Engineer: The target is a PARP-type domain-containing protein from Hoylesella, possibly just one domain of it. The binder is an antibody Fv.

Target sequence: MKAINNKIVRARKPHHCDFCGCKIEKGAMYNLQFNKDGGDVWSNREHLECFELTSIIEFGDYDGITEQLFCEAIQDYIYKNHYDENLDDISDEWQKLNRYEASKRILQELNEAGVKHLKLSI

Starting design: VH: QVQLQQPGAELVKPGASVRLSCKASGYPFLLHRMYWVRQRPGQGLQSIGGISPLLGSANFNERFKTKATLTVDKSSSIAYLQLNSLTSEDSAVYYCTREGGDRPSHFLDYWGQGTLVTVSA VL: DIQMTQTTSSLSASLGDRVTISCRASQDISNYLNWYQQKPDGTVKLLIYYTSNLGSGVSSRFSGSGSGTDYSLTIKNLEQEDIATYFCQQDYKLPFTFGGGTKLEIK

The predicted pose of the binder on its target:
Amino acid sequence: MKAINNKIVRARKPHHCDFCGCKIEKGAMYNLQFNKDGGDVWSNREHLECFELTSIIEFGDYDGITEQLFCEAIQDYIYKNHYDENLDDISDEWQKLNRYEASKRILQELNEAGVKHLKLSI
Amino acid sequence: QVQLQQPGAELVKPGASVRLSCKASGYPFLLHRMYWVRQRPGQGLQSIGGISPLLGSANFNERFKTKATLTVDKSSSIAYLQLNSLTSEDSAVYYCTREGGDRPSHFLDYWGQGTLVTVSA
Amino acid sequence: DIQMTQTTSSLSASLGDRVTISCRASQDISNYLNWYQQKPDGTVKLLIYYTSNLGSGVSSRFSGSGSGTDYSLTIKNLEQEDIATYFCQQDYKLPFTFGGGTKLEIK
Repeated sequence: MKAINNKIVRARKPHHCDFCGCKIEKGAMYNLQFNKDGGDVWSNREHLECFELTSIIEFGDYDGITEQLFCEAIQDYIYKNHYDENLDDISDEWQKLNRYEASKRILQELNEAGVKHLKLSI
Repeated sequence: QVQLQQPGAELVKPGASVRLSCKASGYPFLLHRMYWVRQRPGQGLQSIGGISPLLGSANFNERFKTKATLTVDKSSSIAYLQLNSLTSEDSAVYYCTREGGDRPSHFLDYWGQGTLVTVSA
Repeated sequence: DIQMTQTTSSLSASLGDRVTISCRASQDISNYLNWYQQKPDGTVKLLIYYTSNLGSGVSSRFSGSGSGTDYSLTIKNLEQEDIATYFCQQDYKLPFTFGGGTKLEIK
């Protein structure tokens, strides 16, 4: 169903973020999320920034946030906000970022703009 | 259990500055934004601004942009509100409150007890 | 900024009564509306979030409803402990803003 607990932990080995898919480096702090739905219990690992970003992005009536859904949302944001008409594509600066780097910058931009609810176009 | 501990009172002189503290415990401090709310005597609640403990970045209600500064100490789990150039109009109760984690809302689920700031000559 | 208006500043009722407190936003806030109770000693507690969800440990005597710009809080079967000031607040966008409050007294 929904997250039953969140805990900040230090990575003792590399992991992958269940939202952006990028590496959580050894020694980094991340969110360990415990989830329950019916009789099933499982855990997710997320970069702290990616986890915070999910509190702003509205994913609608989805039954959980998959890596694919998260990545589509950040791509949609970048296309809408950082399109370069000269390239007919997103700007060079944004093209070079991996998904984790992009997520951090999106979070900073949304916080500065005071946006608490970002609707998906998809 | 979640707690936000604030000192009960501060007495300050006009023109001075004060830094109010909010000690957080019982939850993952970095995962919850912290907000500050002012209440003048006999008045309602007025948002001052908020801060992301993760990023250290703050946002402000426009009327407080030059009056207030928000900071955090991540290692101690303490949020700070600094008020500058105090006048008698700044005499009020100042609350810290945290943003909850439950979607889809950003409700303020736990509140400190408030600090009464009295600005008096 | 989104202006939140509670036109009733004070309200008097009897034990066991049912009361409704209104709140209006200056623009559509898409149900991003919360209610808080401030006791006479200054203690503030979340009652309702996202229009109609009860906060943790909050009595089911409280309920919320509304949409768009118009919202309400209902308290049924009033008890002595319900003496307080009630504030609505929008979390649709920053800065968060509060209604002026409705002070509830019990005769």

Where does it sit?

Analyst: The site spans helical residues including L48, F51, E52, T54, S55 and N111, strand residues including I8, and loop residues including E58, K116 and H117. Numbering runs sequentially along each chain, without an antibody scheme. All structures and outcomes here are computed, and none is confirmed by experiment.

Engineer: What happens with heavy-chain S52H and R103L?

Analyst: The variant ranks far worse. Originally S52, in CDR-H2, grazes target E52, while R103, in CDR-H3, hydrogen-bonds to target T54. Leucine's side chain cannot make such bonds, and histidine may crowd its neighbours, but the variant cannot be placed reliably, so neither explanation can be checked.

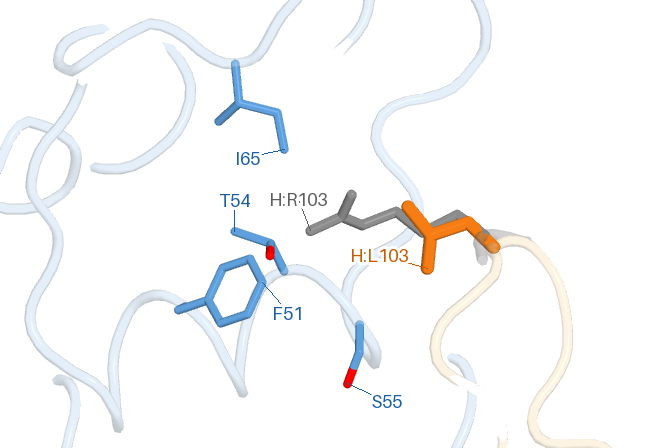
Heavy-chain R103L beside target F51, T54, S55 and I65, with the old side chain gray, the new one orange and target residues blue. These views use one predicted model apiece and draw its polar contacts as dashes; the text counts only contacts that most of the models share.

Engineer: And heavy-chain E99L alone?

Analyst: It is predicted to weaken binding sharply. E99, in CDR-H3, forms a salt bridge with target K116. With leucine, no dependable complex emerges, probably because the lysine loses its countercharge.

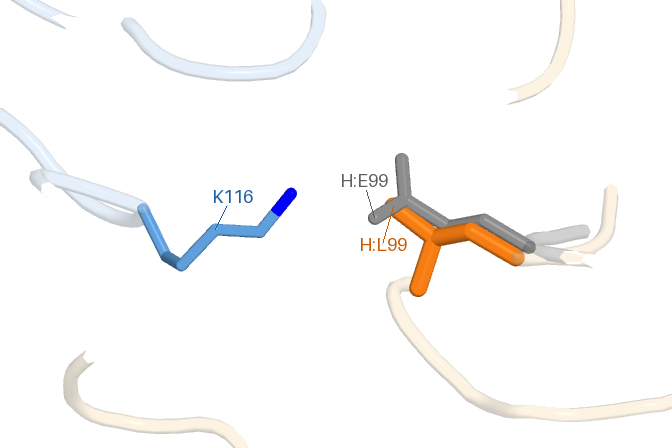
Heavy-chain E99L with target K116.

Engineer: What about heavy-chain L31Y with light-chain Y32P and D91F?

Analyst: The calculation strongly disfavors them. In the incumbent, the best design so far, heavy-chain L31 rests against target I8 and F51. Light-chain Y32 hydrogen-bonds to target E58 and H117, and D91 reaches H117 through its backbone. Proline lacks tyrosine's hydroxyl and constrains the loop, but the variant's placement is too uncertain to blame any one mutation.

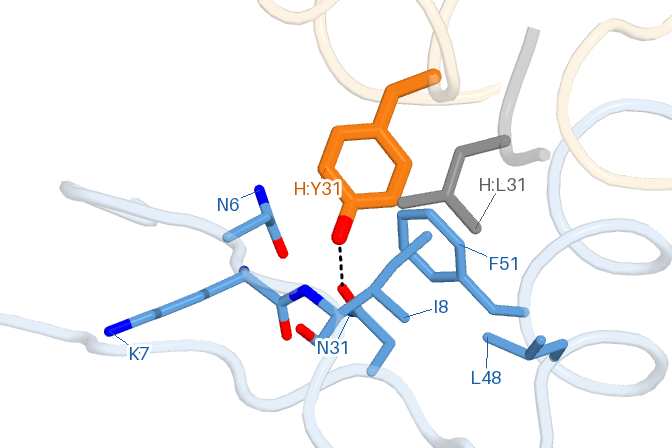
Heavy-chain L31Y near target I8, L48 and F51.

Engineer: How do heavy-chain R33S and A58G fare?

Analyst: This variant ranks better and becomes the incumbent. R33, in CDR-H1, holds a positive charge close to target K116, whereas serine only brushes target E52. Relief of that repulsion is a plausible cause. Position 58 has no lasting contact either way, though glycine could loosen CDR-H2, where L55 now touches target N111 and S57 hydrogen-bonds to it.

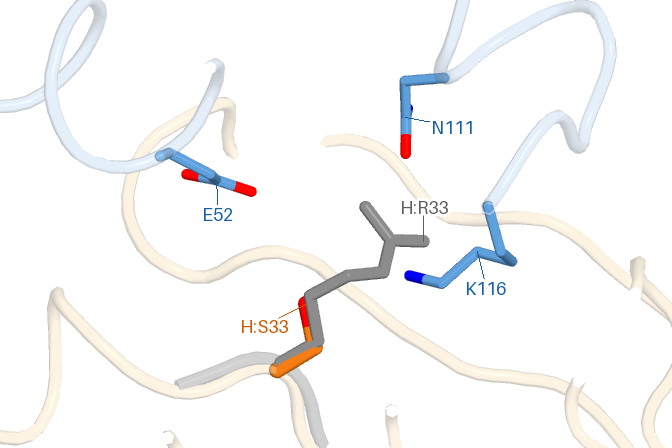
Heavy-chain R33S with target E52, N111 and K116.

Engineer: What does heavy-chain L31V do?

Analyst: The modelled interaction gets stronger, and valine is carried forward. This CDR-H1 position keeps target I8 and trades F51 for L48, while heavy-chain L30 loses I8. The shorter, branched side chain may fit this hydrophobic patch more comfortably here, though the contacts show no obvious gain.

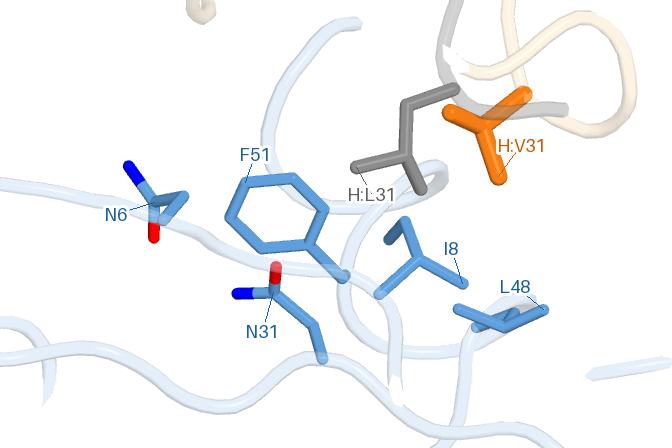
Heavy-chain L31V near target I8, L48 and F51.

Engineer: And the same substitution in CDR-H2, heavy-chain L54V?

Analyst: The ranking is essentially unchanged, so the incumbent stays. Either side chain lies against target L48 and E49, suggesting some tolerance of size. Elsewhere on the heavy chain, L30 and V31 gain hydrophobic contacts and S52 bonds to target E52, but Y35 loses its hydrogen bond to target K116.

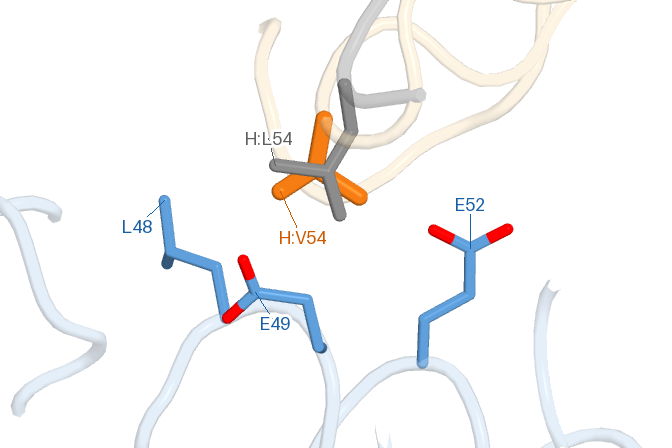
Heavy-chain L54V with target L48, E49 and E52.

Engineer: What about heavy-chain P104D and H106N, both in CDR-H3?

Analyst: Together they rank much lower. H106 nestles against target S55, K116 and H117, hydrogen-bonding to the backbone of S55 and K116. Asparagine keeps only the H117 contact, and aspartate loses proline's slight touch on S55 and H117. Losing the histidine ring probably matters, although removing proline may also unsettle the loop.

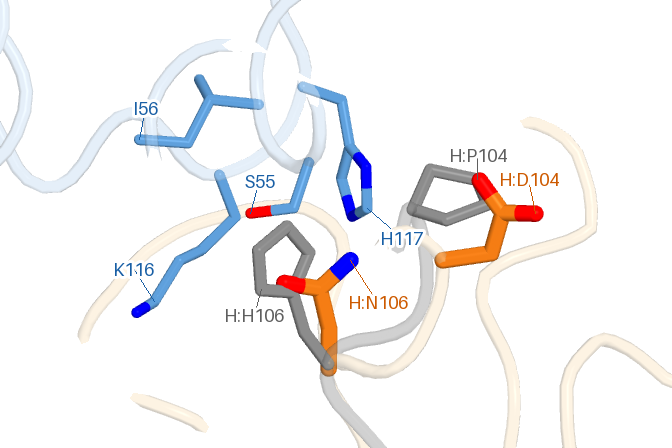
Heavy-chain H106N and P104D near target S55, K116 and H117.

Engineer: Next, heavy-chain G101H with light-chain Y32Q?

Analyst: The calculation favors this pair, and both join the incumbent. At light-chain position 32, in CDR-L1, glutamine exchanges tyrosine's hydrogen bond to target E58 for one to H117, still lying against that histidine. Light-chain Y92 gains contact with H117, while D91 loses its bond there. Heavy-chain position 101 makes no consistent contact before or after, so the contacts leave the gain largely unexplained.

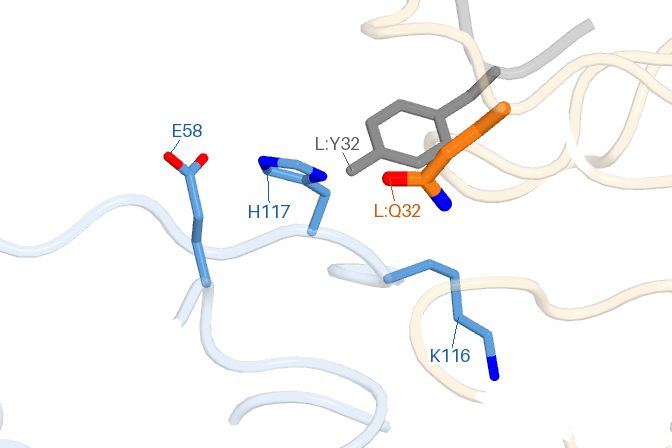
Light-chain Y32Q with target E58, K116 and H117.

Engineer: How about heavy-chain V31L and S57L with light-chain Q32Y?

Analyst: That ranks worse. Heavy-chain L31 shifts from target L48 back to F51, and light-chain Y32 recovers its bond to target E58. Heavy-chain S57 hydrogen-bonds to target N111 in the incumbent, whereas leucine merely skims Q108, N111 and E112. A nonpolar side chain may suit that polar stretch poorly.

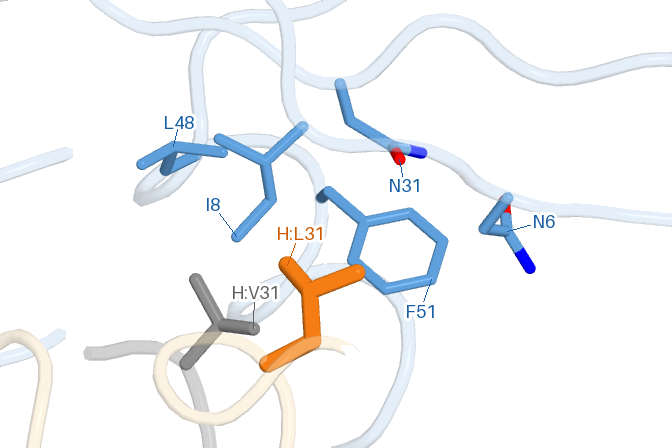
Heavy-chain V31L near target I8, L48 and F51.

Engineer: And heavy-chain V31L and S57L on their own?

Analyst: Predicted binding weakens again, so the drop does not require the light-chain mutation. L31 contacts target I8, N31 and F51, but L57 loses the N111 bond and only grazes Q108. Hydrogen bonds to the target backbone from heavy-chain N59 and H106 and light-chain L94 also disappear. The two mutations' effects cannot be separated here.

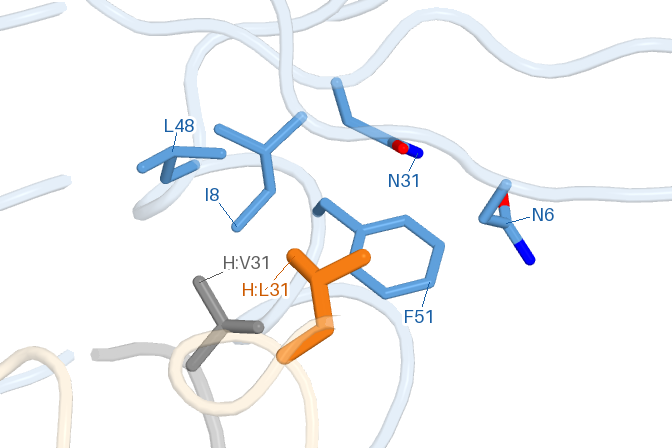
Heavy-chain V31L near target I8, N31 and F51.

Engineer: What about heavy-chain V31L and S33Y with light-chain Q32Y?

Analyst: This variant ranks higher and takes over as incumbent. Where heavy-chain S33 hardly reaches target E52, tyrosine lies against E52 and N111 and hydrogen-bonds to both, although heavy-chain S57 loses its N111 bond. Heavy-chain L31 again meets target I8 and F51, and light-chain Y32 bonds to E58. Those two reversions rank worse alongside S57L, which points to Y33 as the likely contributor, offering reach and a hydroxyl without arginine's charge. No variant isolates it, however.

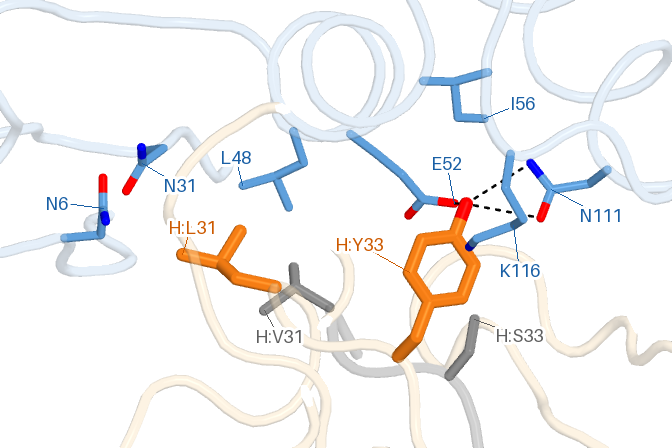
Heavy-chain V31L and S33Y with target L48, E52, N111 and K116.

Engineer: What follows from heavy-chain P28I, L55G and R103Q?

Analyst: The modelled interaction gets much weaker. Isoleucine preserves proline's contact with target I8, but glycine gives up leucine's hold on L107 and N111. Glutamine bonds to the backbone of target T54 yet loses arginine's close fit against T54, S55 and I65. Losing surface contact at both positions probably contributes.

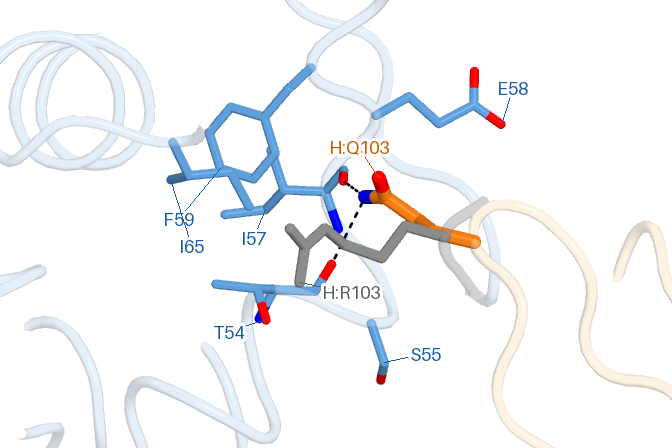
Heavy-chain R103Q near target T54, S55 and I65.

Engineer: And heavy-chain Y35R and R103L with light-chain F96G?

Analyst: They are heavily disfavored by the calculation. Heavy-chain Y35 hydrogen-bonds to target K116, and arginine puts a like charge there instead. Glycine removes the light-chain F96 ring from that same lysine. Heavy-chain L103 loses the T54 bond and scarcely meets T54 and S55. Any of these could hurt.

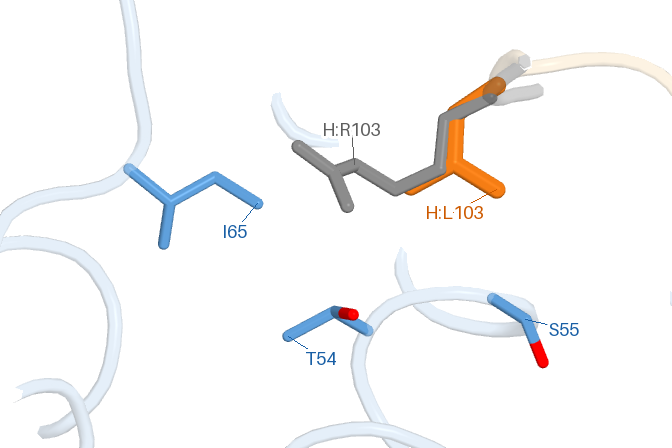
Heavy-chain R103L with target T54, S55 and I65.

Engineer: What about heavy-chain R103P with light-chain D91N and L94V?

Analyst: The variant ranks far lower. Both CDR-L3 mutations preserve their contacts: N91 keeps the backbone-mediated bond to target H117, and V94 stays against G114 and K116. Proline loses all of arginine's contacts, and heavy-chain Y33 disengages from target E52. R103P is therefore the likeliest cause, by inference.

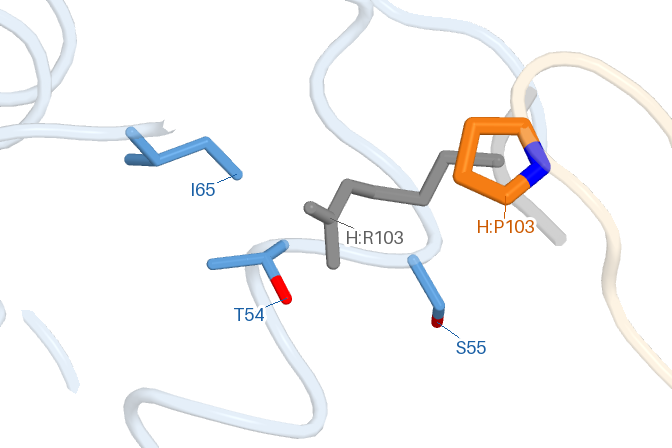
Heavy-chain R103P with target T54, S55 and I65.

Engineer: Which design ranks best overall?

Analyst: The one that introduces heavy-chain Y33. It ranks far better than the start, with a confidently predicted interface. Its net mutations are heavy-chain R33Y, A58G and G101H, and H101 now touches target F51.

Final design: VH: QVQLQQPGAELVKPGASVRLSCKASGYPFLLHYMYWVRQRPGQGLQSIGGISPLLGSGNFNERFKTKATLTVDKSSSIAYLQLNSLTSEDSAVYYCTREGHDRPSHFLDYWGQGTLVTVSA VL: DIQMTQTTSSLSASLGDRVTISCRASQDISNYLNWYQQKPDGTVKLLIYYTSNLGSGVSSRFSGSGSGTDYSLTIKNLEQEDIATYFCQQDYKLPFTFGGGTKLEIK

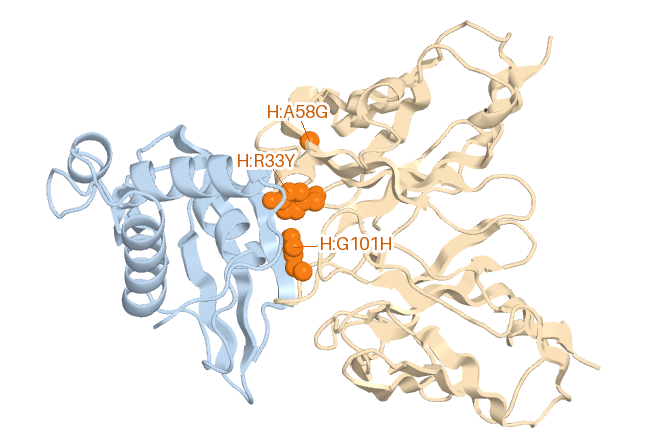
The whole final complex, with the target pale blue, the binder pale orange and side chains that differ from the start as orange spheres.

Engineer: So what does this target want from a binder?

Analyst: The predictions favor surrounding target K116 with an acid at heavy-chain 99, a hydrogen-bonding tyrosine at heavy-chain 35 and an aromatic ring at light-chain 96. They favor heavy-chain Y33 bridging target E52 and N111, R103 reaching T54, S55 and I65, and H106 against K116 and H117. Aliphatic side chains suit heavy-chain 31, 54 and 55, and tyrosine or glutamine at light-chain 32 can engage target H117.

The calculations argue against positive charge beside K116, losing the E99 salt bridge, leucine at heavy-chain 57, and shortening heavy-chain 55, 103 or 106. Of these warnings, only the one about E99 rests on an isolated mutation.